The target was a CDK5 domain-containing protein from Gammaproteobacteria, possibly a single domain of it. Its site was a helical surface of charged side chains interspersed with hydrophobic ones.

Target sequence: MSKRDEYAARMKQQIDEMNQNIDELERKAKEANDAVEKKYDEQVAKLRVQVNQATAKLDELKSASERTWEKMVDEVENVTKALKQSYNYFKSQL

Starting nanobody (VHH): QVQLQESGGGLVQAGGSLRLSCAASGNSFSNERMGWYRQAPGKEREFVAAISKSGSTNYADSVKGRFTISRDNAKNTVYLQMNSLKPEDTAVYYCASGLGRYWGQGTQVTVSS

The predicted pose of the binder on its target:
Amino acid sequence: MSKRDEYAARMKQQIDEMNQNIDELERKAKEANDAVEKKYDEQVAKLRVQVNQATAKLDELKSASERTWEKMVDEVENVTKALKQSYNYFKSQL
Amino acid sequence: QVQLQESGGGLVQAGGSLRLSCAASGNSFSNERMGWYRQAPGKEREFVAAISKSGSTNYADSVKGRFTISRDNAKNTVYLQMNSLKPEDTAVYYCASGLGRYWGQGTQVTVSS
């Protein structure tokens, strides 16, 4: 398994875990009632956009040449870090 | 797990209207909160509207009173009726399930002045 494949697998696991965390937040809002769910729609949506950004950057890294993929690590980690920060901030507001 | 396909985009003059459609395939459409997002050139994708499984709706402030989201669970389809369109509404519009858990490919809406 290449260094790229190993890195990509680890980052995919982190993104998948974040998706599950967001699924749980959405489920809690749904279980409470429609009013609570509506209150949090924009925050959940922002987190979903950030997951999409992280996934897209990881896909770009996986498709990059052997010369360029390591240069893309900073981009993947920056978007993933921003996602984790946004999730933690939103969760702290509950 | 869910595949989403948007249609209905196009070019329209300011003040005009468009109706977007999003056909969903896969399981559980009727149990999902559905939504519309948009992304203008050089901007991040942003929330536009959402509709719960029971039909309860939510809108971004910038589109309230002008856009209406609706769903037809028998057809596994969600709609966005866009009225009083402005040039700032120009964007690629994406259908989403789970508030962005799954996305469509997007449809271009261009509003000319």

All structures and outcomes here were computed by prediction, not measured. Residues were numbered sequentially along each chain, without an antibody scheme. Each variant carried mutations in the nanobody and was compared with the baseline, the best design up to that point.

Asn58 to Ala in CDR2, with Arg101 to Phe in CDR3, ranked lower than the starting design. Asn58 had hydrogen-bonded to target Asp41 and the Lys38 backbone, while Arg101 had formed a salt bridge with target Asp23. The variant could not be placed reliably, but neither new side chain could have supplied those polar bonds.

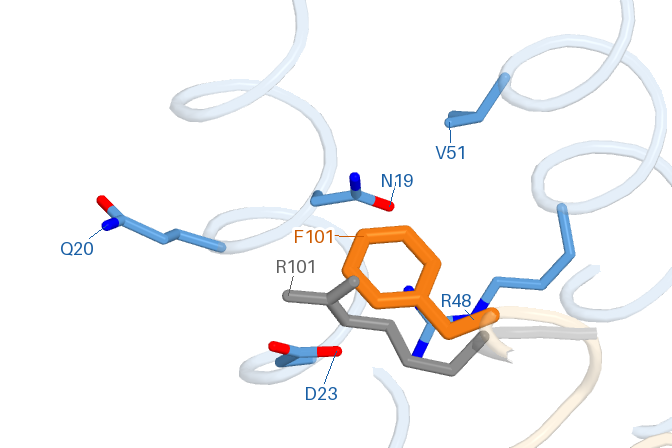
Arg101 (gray) to Phe (orange), overlaid on the baseline pose near target Asn19, Asp23 and Arg48 (blue). Here and below, any dashes link polar atoms that lie close in one sampled model; some don't hold up in repeat predictions, and the text doesn't count them.

Ser56 to Asp in CDR2, with Gly98 to Ser in CDR3, was predicted to be deleterious. Ser56 had grazed target Asp34 and Lys38, and the Gly98 backbone had hydrogen-bonded to target Arg48. No dependable pose emerged, so repulsion from Asp34 and reduced loop flexibility remained only possible causes.

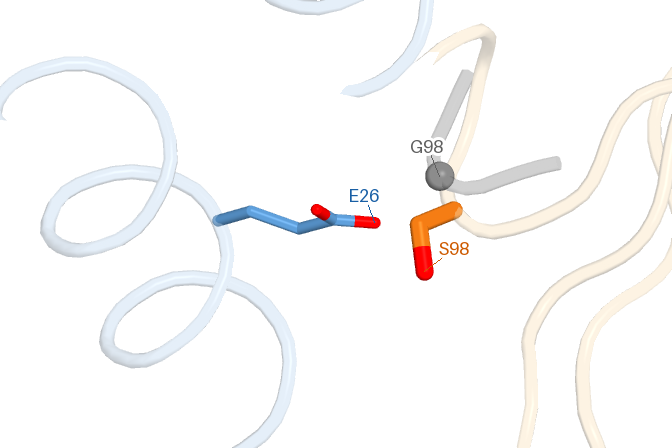
Gly98 to Ser, with target Glu26.

Ser56 to Gln with Leu99 to Ile came out behind in the prediction. Leu99, in CDR3, had rested against target Asp41 and Val44. Isoleucine branches closer to the backbone and may have fitted differently, but the pose was uncertain and the mutations were not separated.

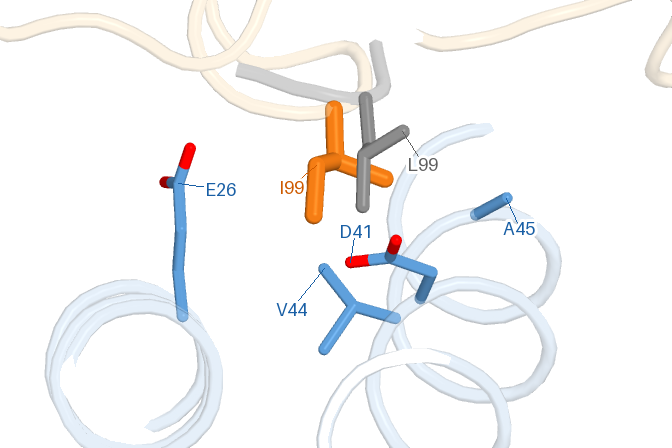
Leu99 to Ile, near target Asp41, Val44 and Ala45.

Combining Ser56 to Tyr with Arg101 to Lys was expected to hurt. Arg101 had lain against target Asn19 and Arg48 while pairing with Asp23. Lysine kept the charge but lacked the flat guanidinium group, and tyrosine added bulk at a marginal contact. Without a trustworthy pose, neither could be singled out.

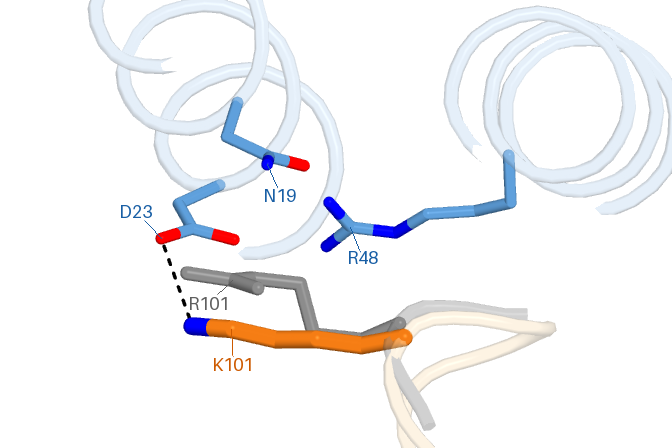
Arg101 to Lys, with target Asn19, Asp23 and Arg48.

Asn58 to Tyr, on its own, ranked lower. The small amide had fitted against target Lys38 and hydrogen-bonded to Asp41. The new placement was unresolved, though a large ring probably could not reproduce that close polar fit.

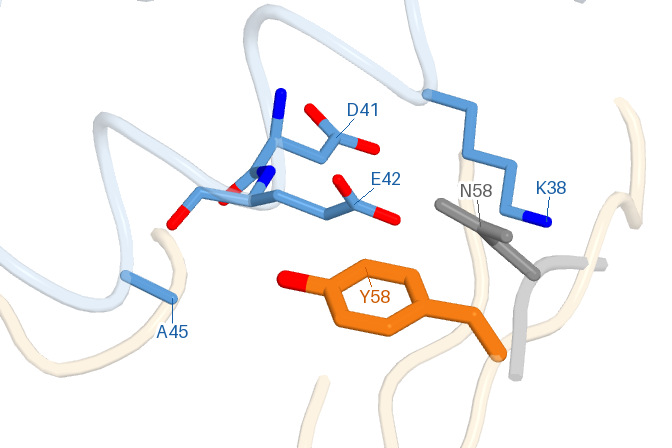
Asn58 to Tyr, near target Lys38, Asp41 and Glu42.

Gly100 to Pro with Arg101 to Ser, both in CDR3, came out behind. Gly100 had only brushed target Arg48, and the variant found no convincing pose. Proline may have constrained the loop, while serine could not replace the salt bridge to target Asp23.

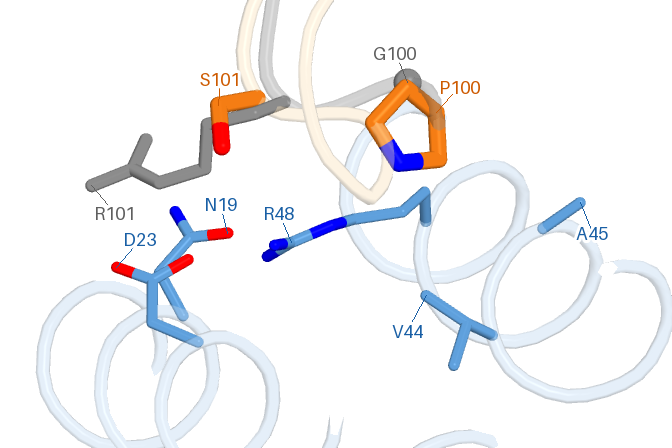
Gly100 to Pro and Arg101 to Ser, overlaid on the baseline pose near target Asp23, Val44 and Arg48.

In CDR1, Arg33 to His was predicted to be deleterious. Arg33 had formed salt bridges with target Glu37 and Asp41. Histidine, shorter and mostly uncharged, was probably a poor partner for these acids, although its contacts could not be established. The starting design remained the baseline.

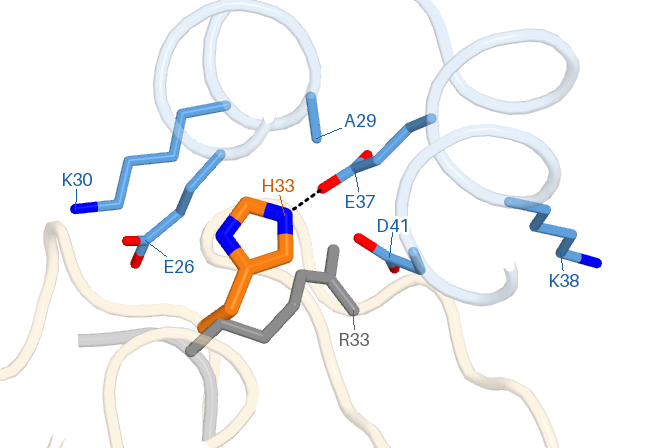
Arg33 to His, with target Glu37, Lys38 and Asp41.

Asn31 to Tyr in CDR1, with Leu99 to Phe, ranked far higher, and both mutations entered the baseline. Asn31 had scarcely reached target Lys30, and Tyr31 made no persistent contact. Phe99 kept the leucine's contacts with target Asp41 and Val44, extended to Ala29 and Tyr40, and formed a backbone-to-backbone hydrogen bond with Ala45. The broader ring plausibly covered this largely hydrophobic patch better, although this variant alone could not apportion the credit.

Elsewhere, framework Tyr37 gained packing against target Asp41 and a hydrogen bond to its backbone, and binder Glu32 came near the like-charged target Glu26. Binder Arg33 stopped packing against Asp41, Gly98 lost its bond to target Arg48, and Arg101 lost contact with target Asn19.

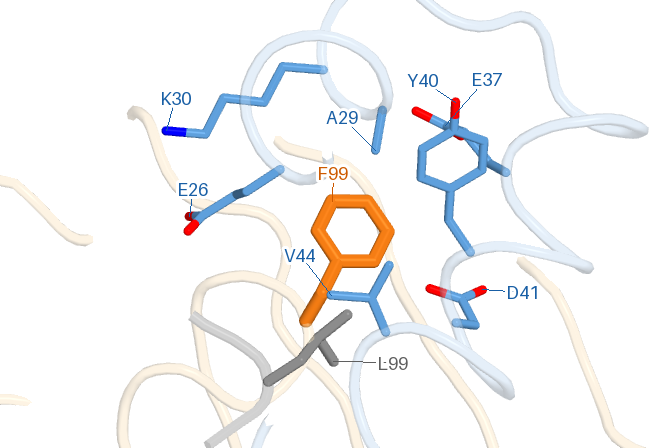
Leu99 to Phe, among target Ala29, Tyr40, Asp41 and Val44.

Ala50 to Leu in CDR2 came out far behind the new baseline. Alanine had been in faint contact with target Asp41. No reliable pose was obtained, but a larger nonpolar group may have crowded an acid that binder Arg33 and Asn58 already engaged.

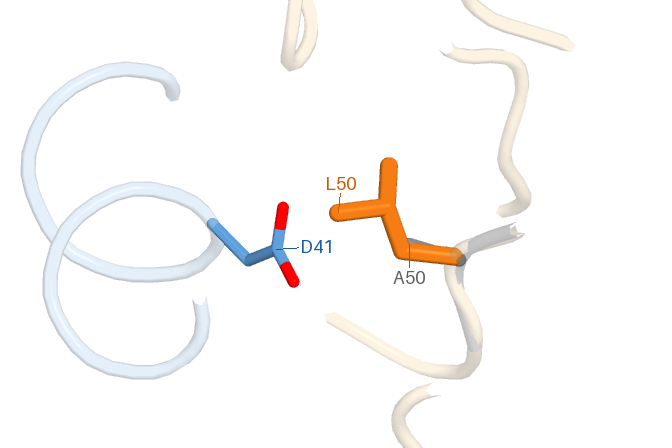
Ala50 to Leu, overlaid on the baseline pose beside target Asp41.

Phe99 to Leu with Gly100 to Leu was expected to hurt greatly. These mutations removed the ring that reached target Ala29 and Tyr40 and added bulk where glycine had skimmed target Arg48. Either could have mattered, and the modelled complex was too uncertain to tell.

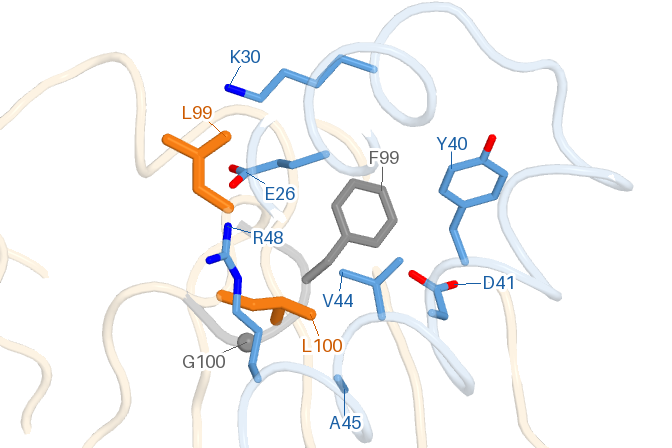
Phe99 to Leu and Gly100 to Leu, overlaid on the baseline pose near target Tyr40, Val44 and Arg48.

Ala50 to Val with Gly100 to Pro ranked much lower. The original residues had made only glancing contact with target Asp41 and Arg48, respectively, and the variant had no well-defined placement. Their value may have lain in small size and, for glycine, backbone freedom.

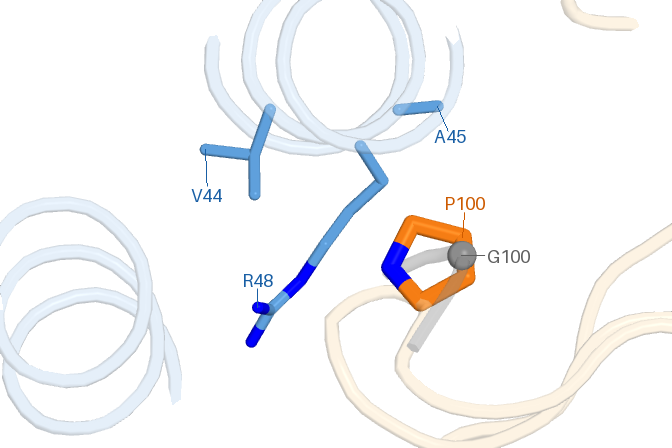
Gly100 to Pro, overlaid on the baseline pose near target Val44, Ala45 and Arg48.

Tyr31 to Asn with Gly98 to Tyr was predicted to be strongly deleterious. Tyr31 had lacked a stable target contact, Gly98 had only grazed target Glu26, and the new pose was unreliable, so the contacts did not explain the drop. Because both changed together, the result did not establish a need for Tyr31.

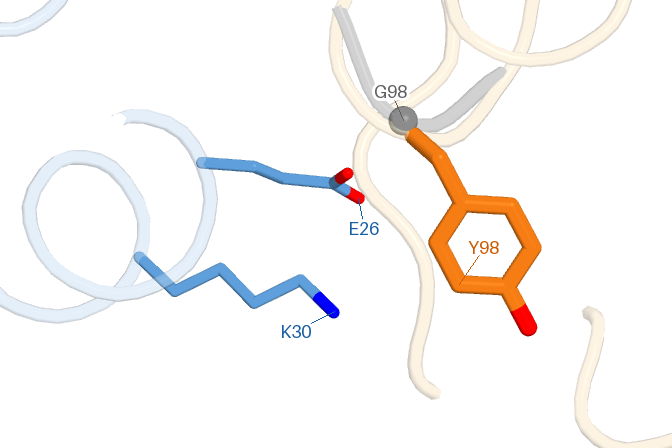
Gly98 to Tyr, overlaid on the baseline pose near target Glu26 and Lys30.

Phe99 to Val with Gly100 to Ala fell far behind in the prediction. Valine was probably too short to span the target patch from Ala29 to Val44, and alanine may have restricted the loop beside target Arg48. There was no dependable pose against which to check either idea.

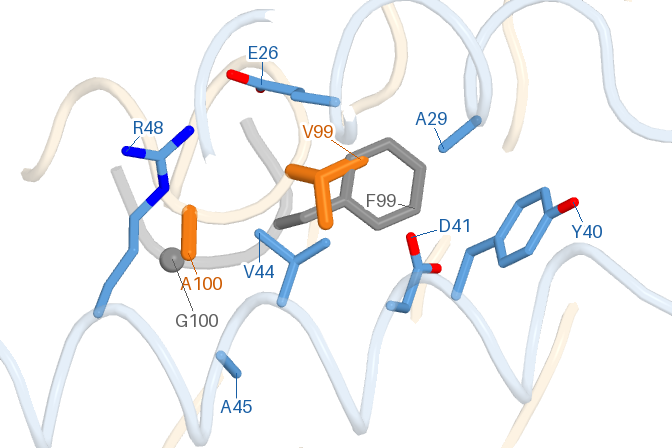
Phe99 to Val and Gly100 to Ala, with target Ala29, Tyr40, Val44 and Arg48.

Gly98 to Arg was predicted to be beneficial and was carried into the baseline. Where glycine had hardly touched target Glu26, arginine lay against it and formed a salt bridge. Binder Phe99 also gained contact with Glu26, while Arg101 lost the salt bridge it had by then made with that acid, and Tyr37 no longer packed against target Asp41. The long, positive side chain apparently gained enough to outweigh these losses and its proximity to target Lys30 and Arg48.

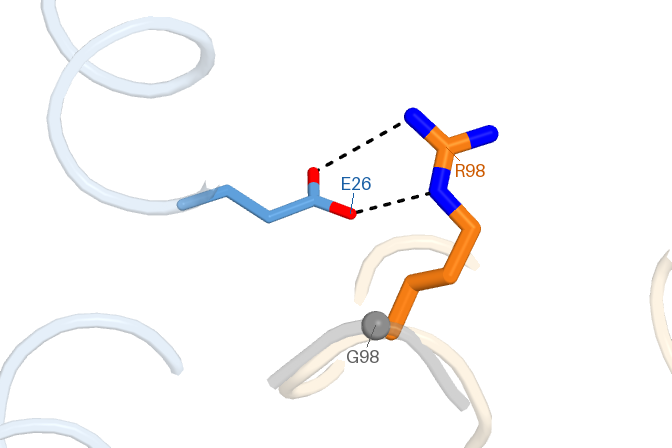
Gly98 to Arg, beside target Glu26.

Glu32 to Ile in CDR1, with Asn58 to Gln, ranked far lower than that baseline. Glu32 had formed a salt bridge with target Lys30, and Asn58 had touched target Lys38 and hydrogen-bonded to Asp41. Isoleucine removed the charge and glutamine may have pushed the amide out of position, though the variant could not be placed with confidence.

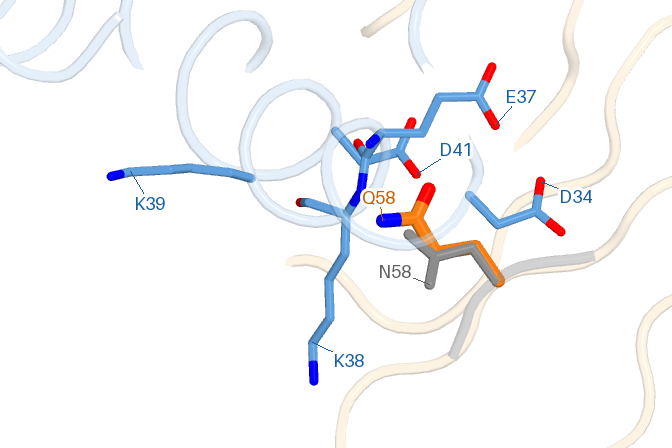
Asn58 to Gln, overlaid on the baseline pose near target Glu37, Lys38 and Asp41.

Phe99 to Leu, made alone, was expected to hurt badly. Leucine touched target Asp41, Val44 and Ala45, but lost Glu26, Ala29, Tyr40 and the backbone hydrogen bond to Ala45. The pose shifted: binder Tyr37 and Ser56 lost their hydrogen bonds to the target's Asp41 backbone and Asp34, respectively, and Phe47 came off Asp41. New contacts from binder Arg33 to target Asp41 and Tyr37 to Val49, plus a salt bridge from Arg98 to target Asp23, did not compensate. This variant isolated the importance of Phe99, whose ring seemed to help position the wider interface.

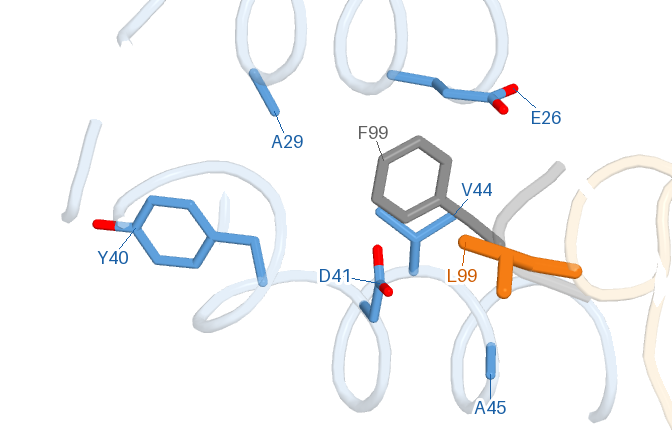
Phe99 to Leu, among target Glu26, Ala29, Tyr40, Asp41, Val44 and Ala45.

The best design carried Asn31 to Tyr, Gly98 to Arg and Leu99 to Phe. It ranked far higher than the start, and its interface was predicted with moderate confidence.

Final sequence: QVQLQESGGGLVQAGGSLRLSCAASGNSFSYERMGWYRQAPGKEREFVAAISKSGSTNYADSVKGRFTISRDNAKNTVYLQMNSLKPEDTAVYYCASRFGRYWGQGTQVTVSS

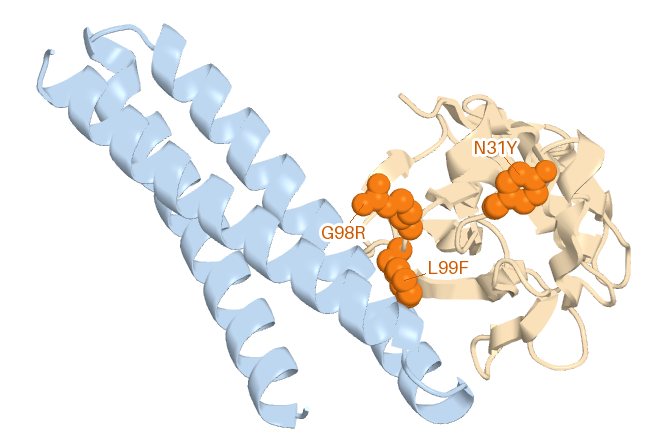
The final complex, with the target in pale blue, the binder in pale orange and side chains differing from the start as orange spheres.

The predictions favored an aromatic ring at binder position 99, covering the target patch around Ala29, Tyr40 and Val44, and a long, positive side chain at 98 to meet target Glu26. Around these they favored keeping the binder's polar partners: Arg33 for target Glu37 and Asp41, Asn58 for Lys38 and Asp41, and, less certainly, Glu32 for Lys30. Framework Tyr37, Phe47 and Trp103 covered the target helix from Asp41 to Val49, and binder Asp61 paired with Lys38, but none of these was varied. The contribution of binder Tyr31 remained unresolved.

The predictions disfavored smaller aliphatic residues at binder position 99, histidine at 33, tyrosine at 58 and added bulk at 50. They also leaned toward leaving binder Ser56, Gly100 and Arg101 alone, although those residues were only ever changed alongside another mutation.